Designing a minibinder against a DUF3305 protein

The target is a DUF3305 domain-containing protein from Betaproteobacteria, and the sequence used may be just one domain of it. The binder is a 65-residue minibinder with two helices.

Target sequence: MPATRISVSVEFERLAVASRWVDARWQPSRVSYVDRDPADADESAAERIDAAGALERWRFPGQTIEMHPSEAEGYYLNLNSPDPRSFVMWRRRDDPDAEPAVYPVVVTLSYNQAARMMDGGEQVDSVPLDPDLRAMLEPYVAVHYKPEPRRKHKRNDPFADGAFVRDRHGDGKARG

Starting binder: DNDDELERVRQRMNRFRKRYERRLRRIRASGGGSAEVEDRIERLRRFFQAFMRMYRSQIKELRAQ

The site combines a hydrophobic patch, formed by the target's L77, F87, Y111, A114, A115, M118 and V124, with charged residues such as E73, R85, D119 and D125. Every structure and binding effect here is a computed prediction, however plausible, and none has been measured. Each round alters the running best, initially the starting binder, and is compared with it. Substitutions are always in the binder.

Round 1. Does D1M + A50L + F51V do anything to binding at all?

Prediction: yes, it weakens it. In helix 2, L50 reaches the target's R85 and Y111, where alanine made little contact. But F51 lay against the target's F87, Y111, A114 and A115, and the smaller valine keeps only Y111, adding F159 as the binder shifts. M1 has no lasting contact. Losing the ring may outweigh the leucine's gain.

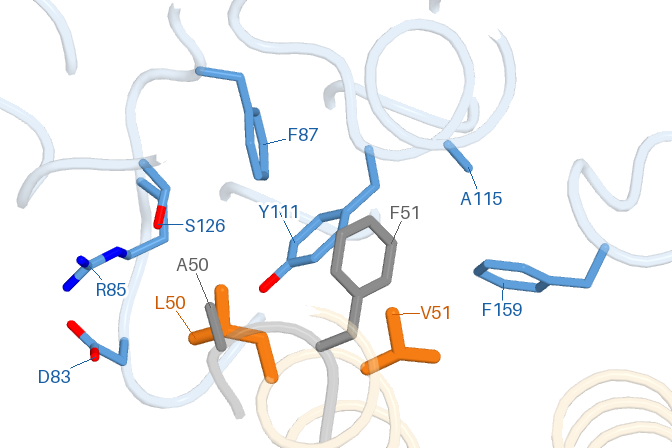
F51V and A50L near the target's R85, F87 and Y111, with old side chains gray, new ones orange and target residues blue. Here and below, any dashes link polar atoms that lie close in one sampled model; the discussion ignores those that don't recur across predictions.

Round 2. R12H + R22T + F51I: keep or toss, binding-wise?

Prediction: toss; binding worsens sharply, and no reliable pose emerges. In helix 1, R12 and R22 formed salt bridges with the target's E73 and D119, which histidine and threonine are poorly equipped to replace. The ring at 51 also goes, so the cause may be shared.

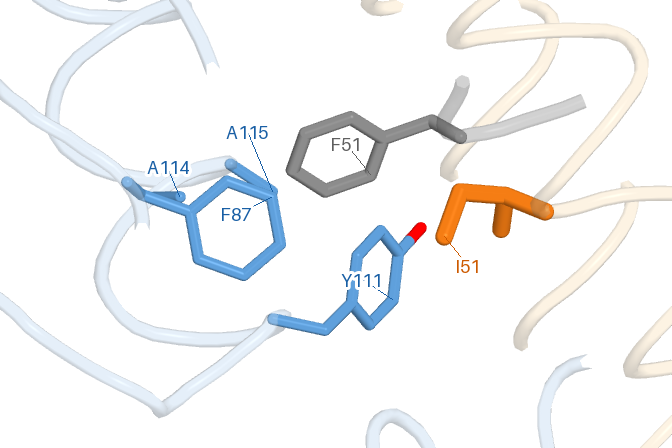
F51I beside the target's F87, Y111, A114 and A115.

Round 3. Which direction does binding move with R12F + R23L + R53K?

Prediction: steeply downward, with the binder's placement uncertain. R23 lay along the target's M118 and G121 and hydrogen-bonded to the G121 backbone, which leucine's side chain cannot do. F12 gives up the salt bridge to target E73, while K53 retains a positive charge where arginine sat near target R85.

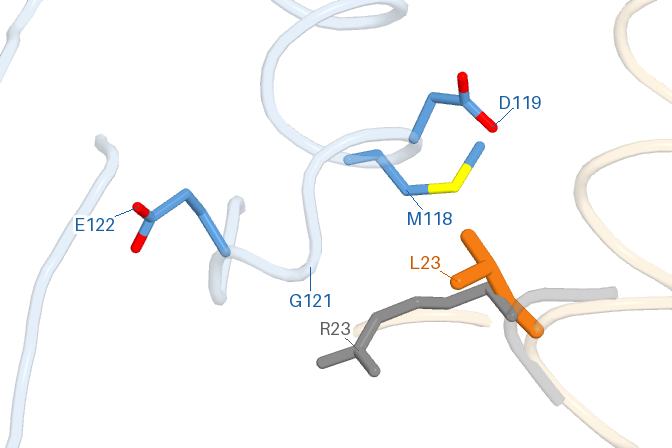
R23L laid onto the earlier pose, near the target's M118, D119 and G121.

Round 4. Does R8Y + R19H + R43N affect binding?

Prediction: yes, it weakens it greatly, leaving no trustworthy pose. R8 had no stable partner, and R19 rested against the target's D119. R43, in helix 2, leaned on the target's W90, hydrogen-bonded to Q123 and paired with D125. Short, neutral asparagine seems unlikely to cover all those roles.

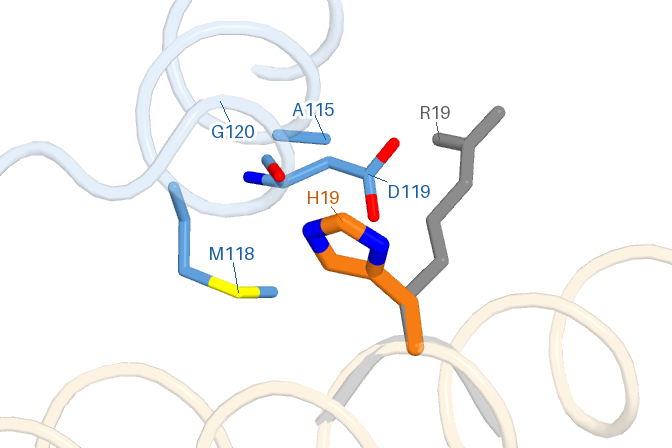
R19H laid onto the earlier pose, near the target's M118 and D119.

Round 5. D39Q + F47Y + Q58Y: keep or toss?

Prediction: toss; binding is much worse, and the complex cannot be modelled with confidence. F47 sat among the target's F87, A114, M118 and V124, greasy surroundings that may not accommodate tyrosine's hydroxyl. D39 only grazed target R25 and Q58 touched target L77, though either replacement could contribute.

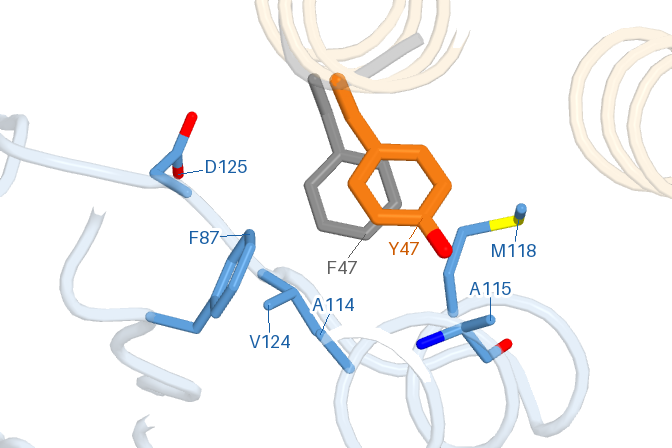
F47Y laid onto the earlier pose, among the target's F87, A114, M118 and V124.

Round 6. Which way does binding move with D1Y + R23F?

Prediction: far downward. F23 still covers the target's M118 and G121 but loses the backbone hydrogen bond, and Y1 lacks aspartate's faint contact with target R150. The binder shifts: its D39 pairs with target R25, while its R46 and F51 lose target Q27 and A114, respectively. Packing alone may not suffice at 23.

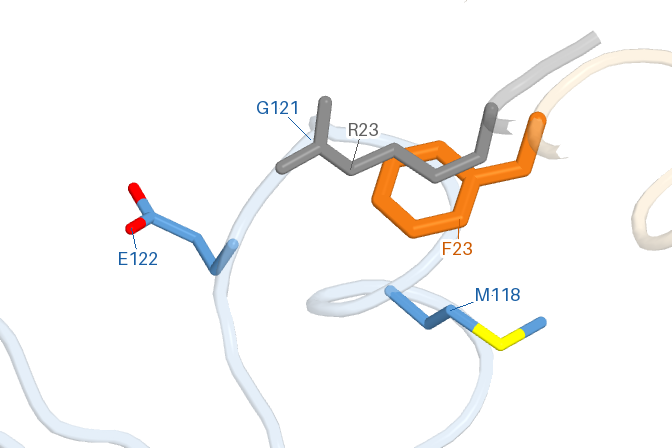
R23F beside the target's M118, G121 and E122.

Round 7. Does D1V + R19Y + R23A do anything to binding?

Prediction: yes, it weakens it severely, and no dependable pose is found. Besides changing the loosely engaged first residue, this removes positive charge from the stretch of helix 1 facing the target's acidic D119. Alanine is also probably too short to reach target M118 and G121.

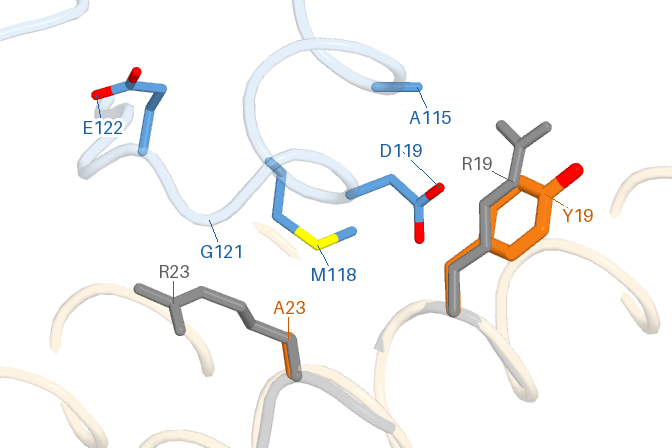
R19Y and R23A laid onto the earlier pose, near the target's M118, D119 and G121.

Round 8. E36A + F51L + S57H: keep or toss?

Prediction: toss; binding falls a long way, with the pose unresolved. E36 had no regular partner, and histidine adds bulk where S57 met the target's P82. Leucine keeps 51 hydrophobic but, like valine and isoleucine, lacks a flat ring to lay against target F87 and Y111.

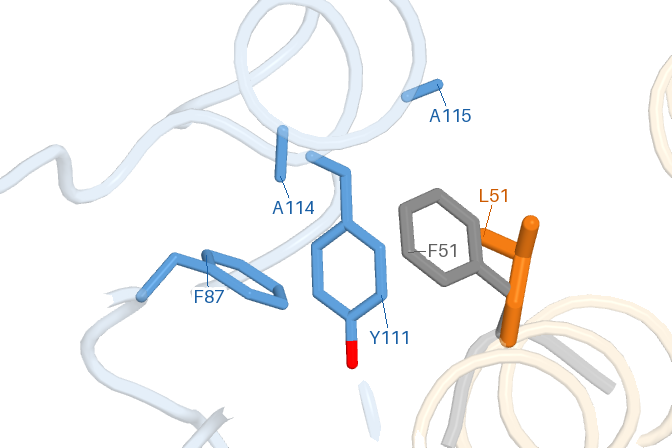
F51L beside the target's F87, Y111, A114 and A115.

Round 9. Which direction does binding move with R19N + E36F + R53Y?

Prediction: sharply downward. The binder adopts a different pose, with F36 on the target's L15 and R25, and Y53 on its S81 and P82. N19 only brushes target M118, where arginine lay against D119. New aromatic contacts evidently need not make up for the original arrangement.

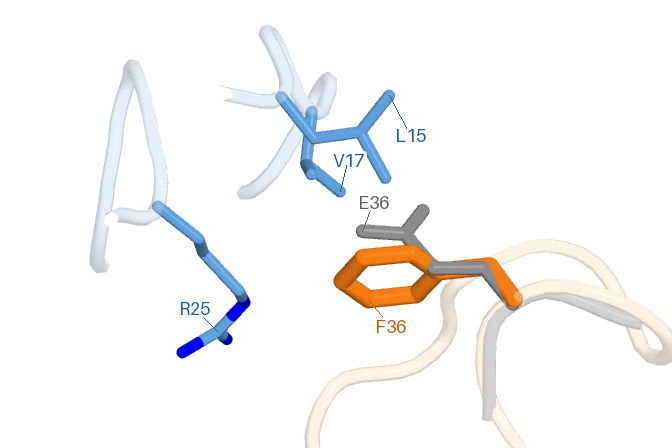
E36F near the target's L15, V17 and R25, with the old binder laid onto the new pose.

Round 10. Does D1F + R19F + S57A change binding?

Prediction: yes, it weakens it greatly, and the binder has no convincing position. Alanine trims the side chain that touched the target's P82, and F1 removes a terminal negative charge. Phenylalanine at 19, like the other replacements there, offers target D119 no firm positive charge, a possible common cause.

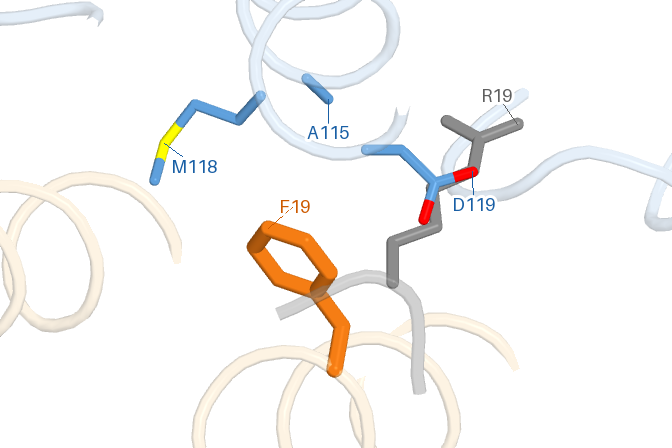
R19F near the target's A115, M118 and D119.

Round 11. R23K + F47Y: keep or toss?

Prediction: toss; binding worsens drastically, without a credible pose. Both substitutions look conservative. Yet lysine lacks the branched, hydrogen-bonding tip that arginine offered the target's G121, and tyrosine again brings a hydroxyl to the patch around target F87 and V124. Either could be responsible.

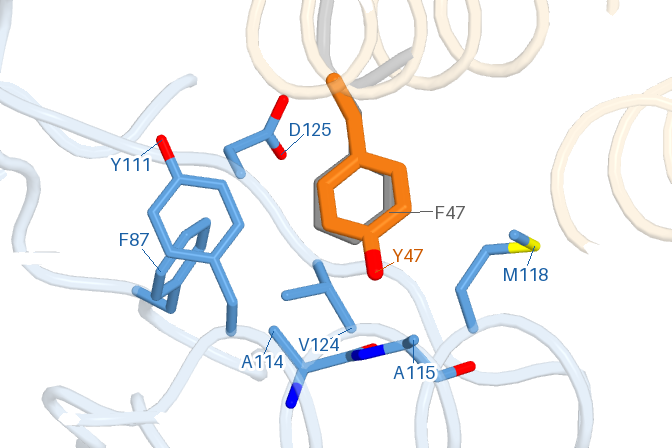
F47Y laid onto the earlier pose, near the target's F87, M118 and V124.

Round 12. Which way does binding move with R43K + R53Q + S57D?

Prediction: far downward, with no well-defined pose. Q53 removes a possible repulsion from the target's R85, while D57 places a charge where serine met target P82. Lysine preserves the charge at 43, but may not engage target W90, Q123 and D125 together as arginine's broad, flat end did.

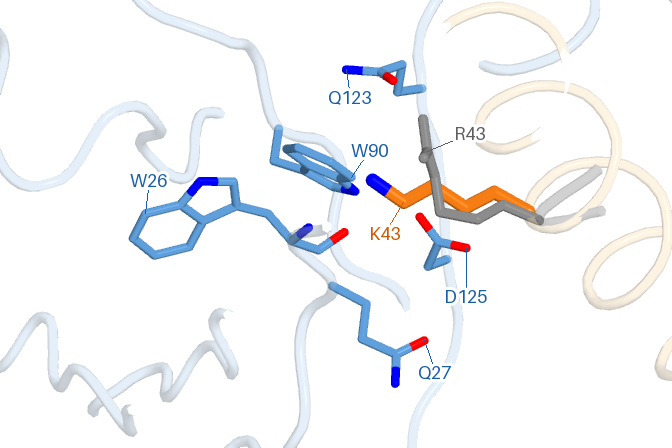
R43K laid onto the earlier pose, near the target's W90, Q123 and D125.

Round 13. Does R8E + A50L do anything to binding at all?

Prediction: yes, it strengthens it, and this becomes the running best. Where A50 skimmed the target's Y111 and S126, leucine nestles against R85, F87 and Y111. The binder shifts, bringing its F47 onto target A115 and its R53 away from target R85, though R46 loses its hydrogen bond and F51 leaves target A114. Position 8 has no lasting contact either way, so filling space at 50 is the likelier explanation, although it is not tested alone.

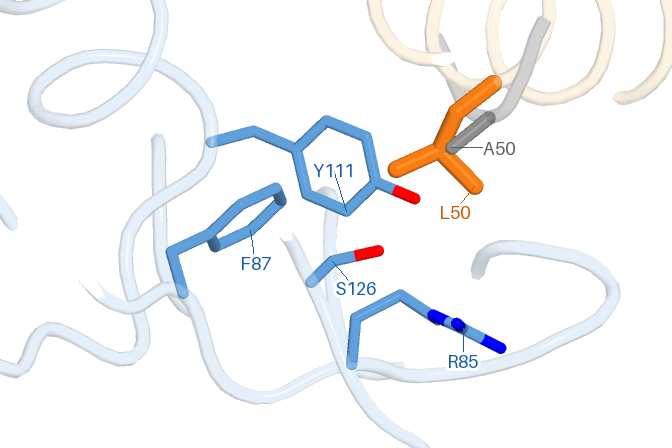
A50L beside the target's R85, F87, Y111 and S126.

Round 14. E8Q + F47L + L50W: keep or toss?

Prediction: toss; binding is far worse, and the pose becomes unreliable. Q8 neutralizes a residue with no regular partner. Leucine at 47 removes the ring lying between the target's F87 and M118, and tryptophan may be too large for the space L50 occupied.

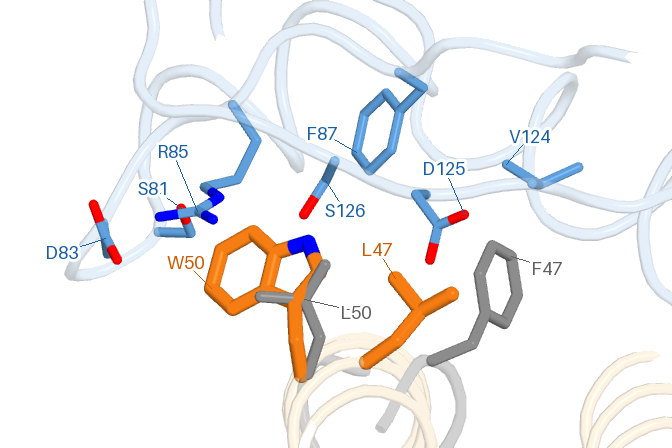
L50W and F47L near the target's R85, F87 and V124.

Round 15. Which direction does binding move with R12F + L50V?

Prediction: nowhere; it stays about flat, and the running best stands. Valine touches the same target residues as leucine: R85, F87 and Y111. R12 has no stable contact in the running best, and F12 finds the target's R155, N156 and D157. Both positions appear to allow some latitude, unless the effects cancel.

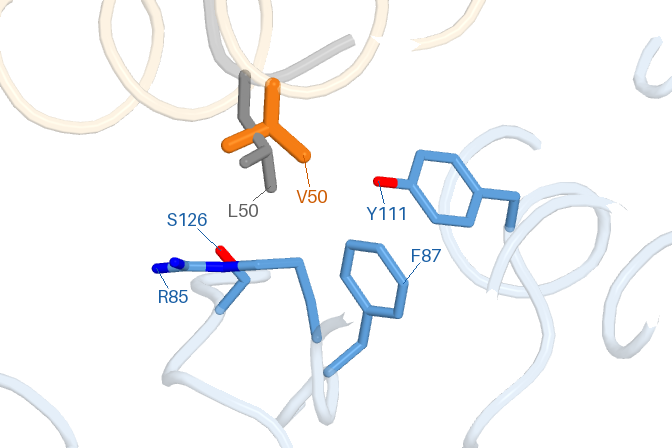
L50V beside the target's R85, F87 and Y111.

Round 16. Does E8K + D39E affect binding?

Prediction: yes, it weakens it. The longer E39 reaches the target's R25, but the binder's R23 loses target M118, and K8 remains without a steady partner. The contacts do not clearly explain the decline; positive charge at 8 might be unfavorable at a distance.

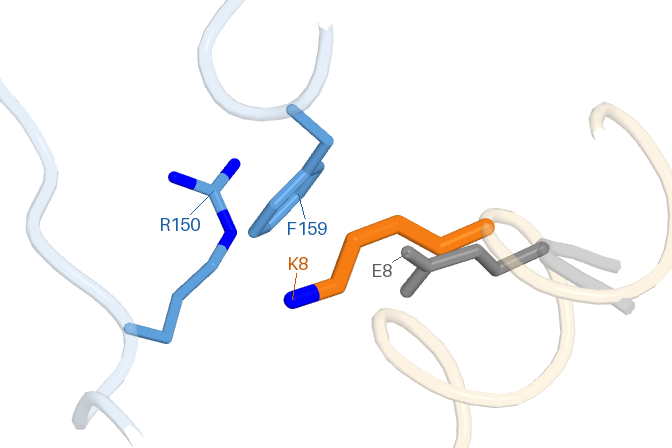
E8K with the target's R150 and F159.

Round 17. Y20Q + D39F + R46L: keep or toss?

Prediction: toss; binding worsens. F39 rests on the target's R25 and Q20 grazes its M118 and D119, while L46 loses arginine's light contacts with Q27 and D125. As the pose shifts, the binder's F16 leaves target M118, R22 loses its salt bridge and R23 its backbone hydrogen bond. Loosening helix 1 plausibly accounts for the drop.

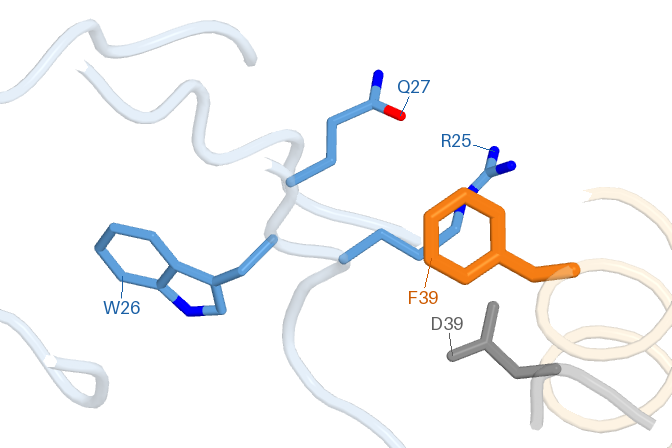
D39F beside the target's R25, W26 and Q27.

Round 18. Which direction does binding move with E5D + S34L + E61Q?

Prediction: upward, giving a new running best. E61 had no lasting contact, whereas Q61, late in helix 2, hydrogen-bonds to the side chain and backbone of the target's N80. Its amide can donate hydrogen bonds, which charged glutamate cannot. D5 just reaches target R150, L34 stays unengaged, and the binder's R23 loses its bond to target G121. Q61 is the most visible gain, but cannot be credited separately.

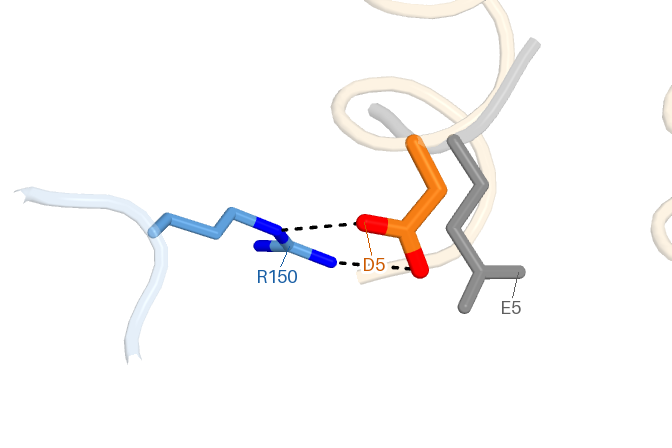
E5D beside the target's R150.

The round 18 design is the overall best, carrying E5D + R8E + S34L + A50L + E61Q. It has a confidently modelled interface and is predicted to bind far better than the starting binder.

Final binder: DNDDDLEEVRQRMNRFRKRYERRLRRIRASGGGLAEVEDRIERLRRFFQLFMRMYRSQIKQLRAQ

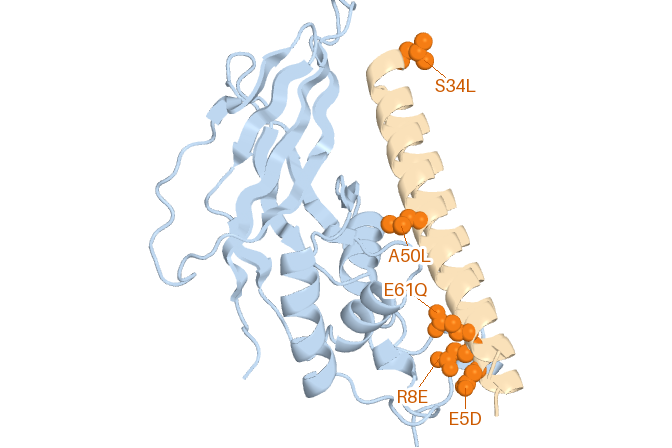
The final complex, with the target pale blue, the binder pale orange and side chains that differ from the start as orange spheres.

The predictions favor a hydrophobic center on the binder's helix 2: phenylalanine at 47 and 51 against the target's F87, Y111, A114 and A115, and a medium aliphatic residue, leucine or valine, at 50. The binder's F16 and L44 cover target M118, and its M54 covers L77. These three were never varied.

Around that center, they favor binder arginines at 19, 22 and 23 facing the target's D119 to G121, and at 43 facing W90, Q123 and D125. Glutamine at 61 suits target N80, and an acidic binder N-terminus complements target R150.

Since substitutions always came in groups, the cautions are inferences. The predictions argue against replacing either central phenylalanine, putting tryptophan at 50, or exchanging arginine at 23 or 43, even for lysine. They also disfavor adding peripheral aromatic contacts at the expense of the central packing and the arginines around it.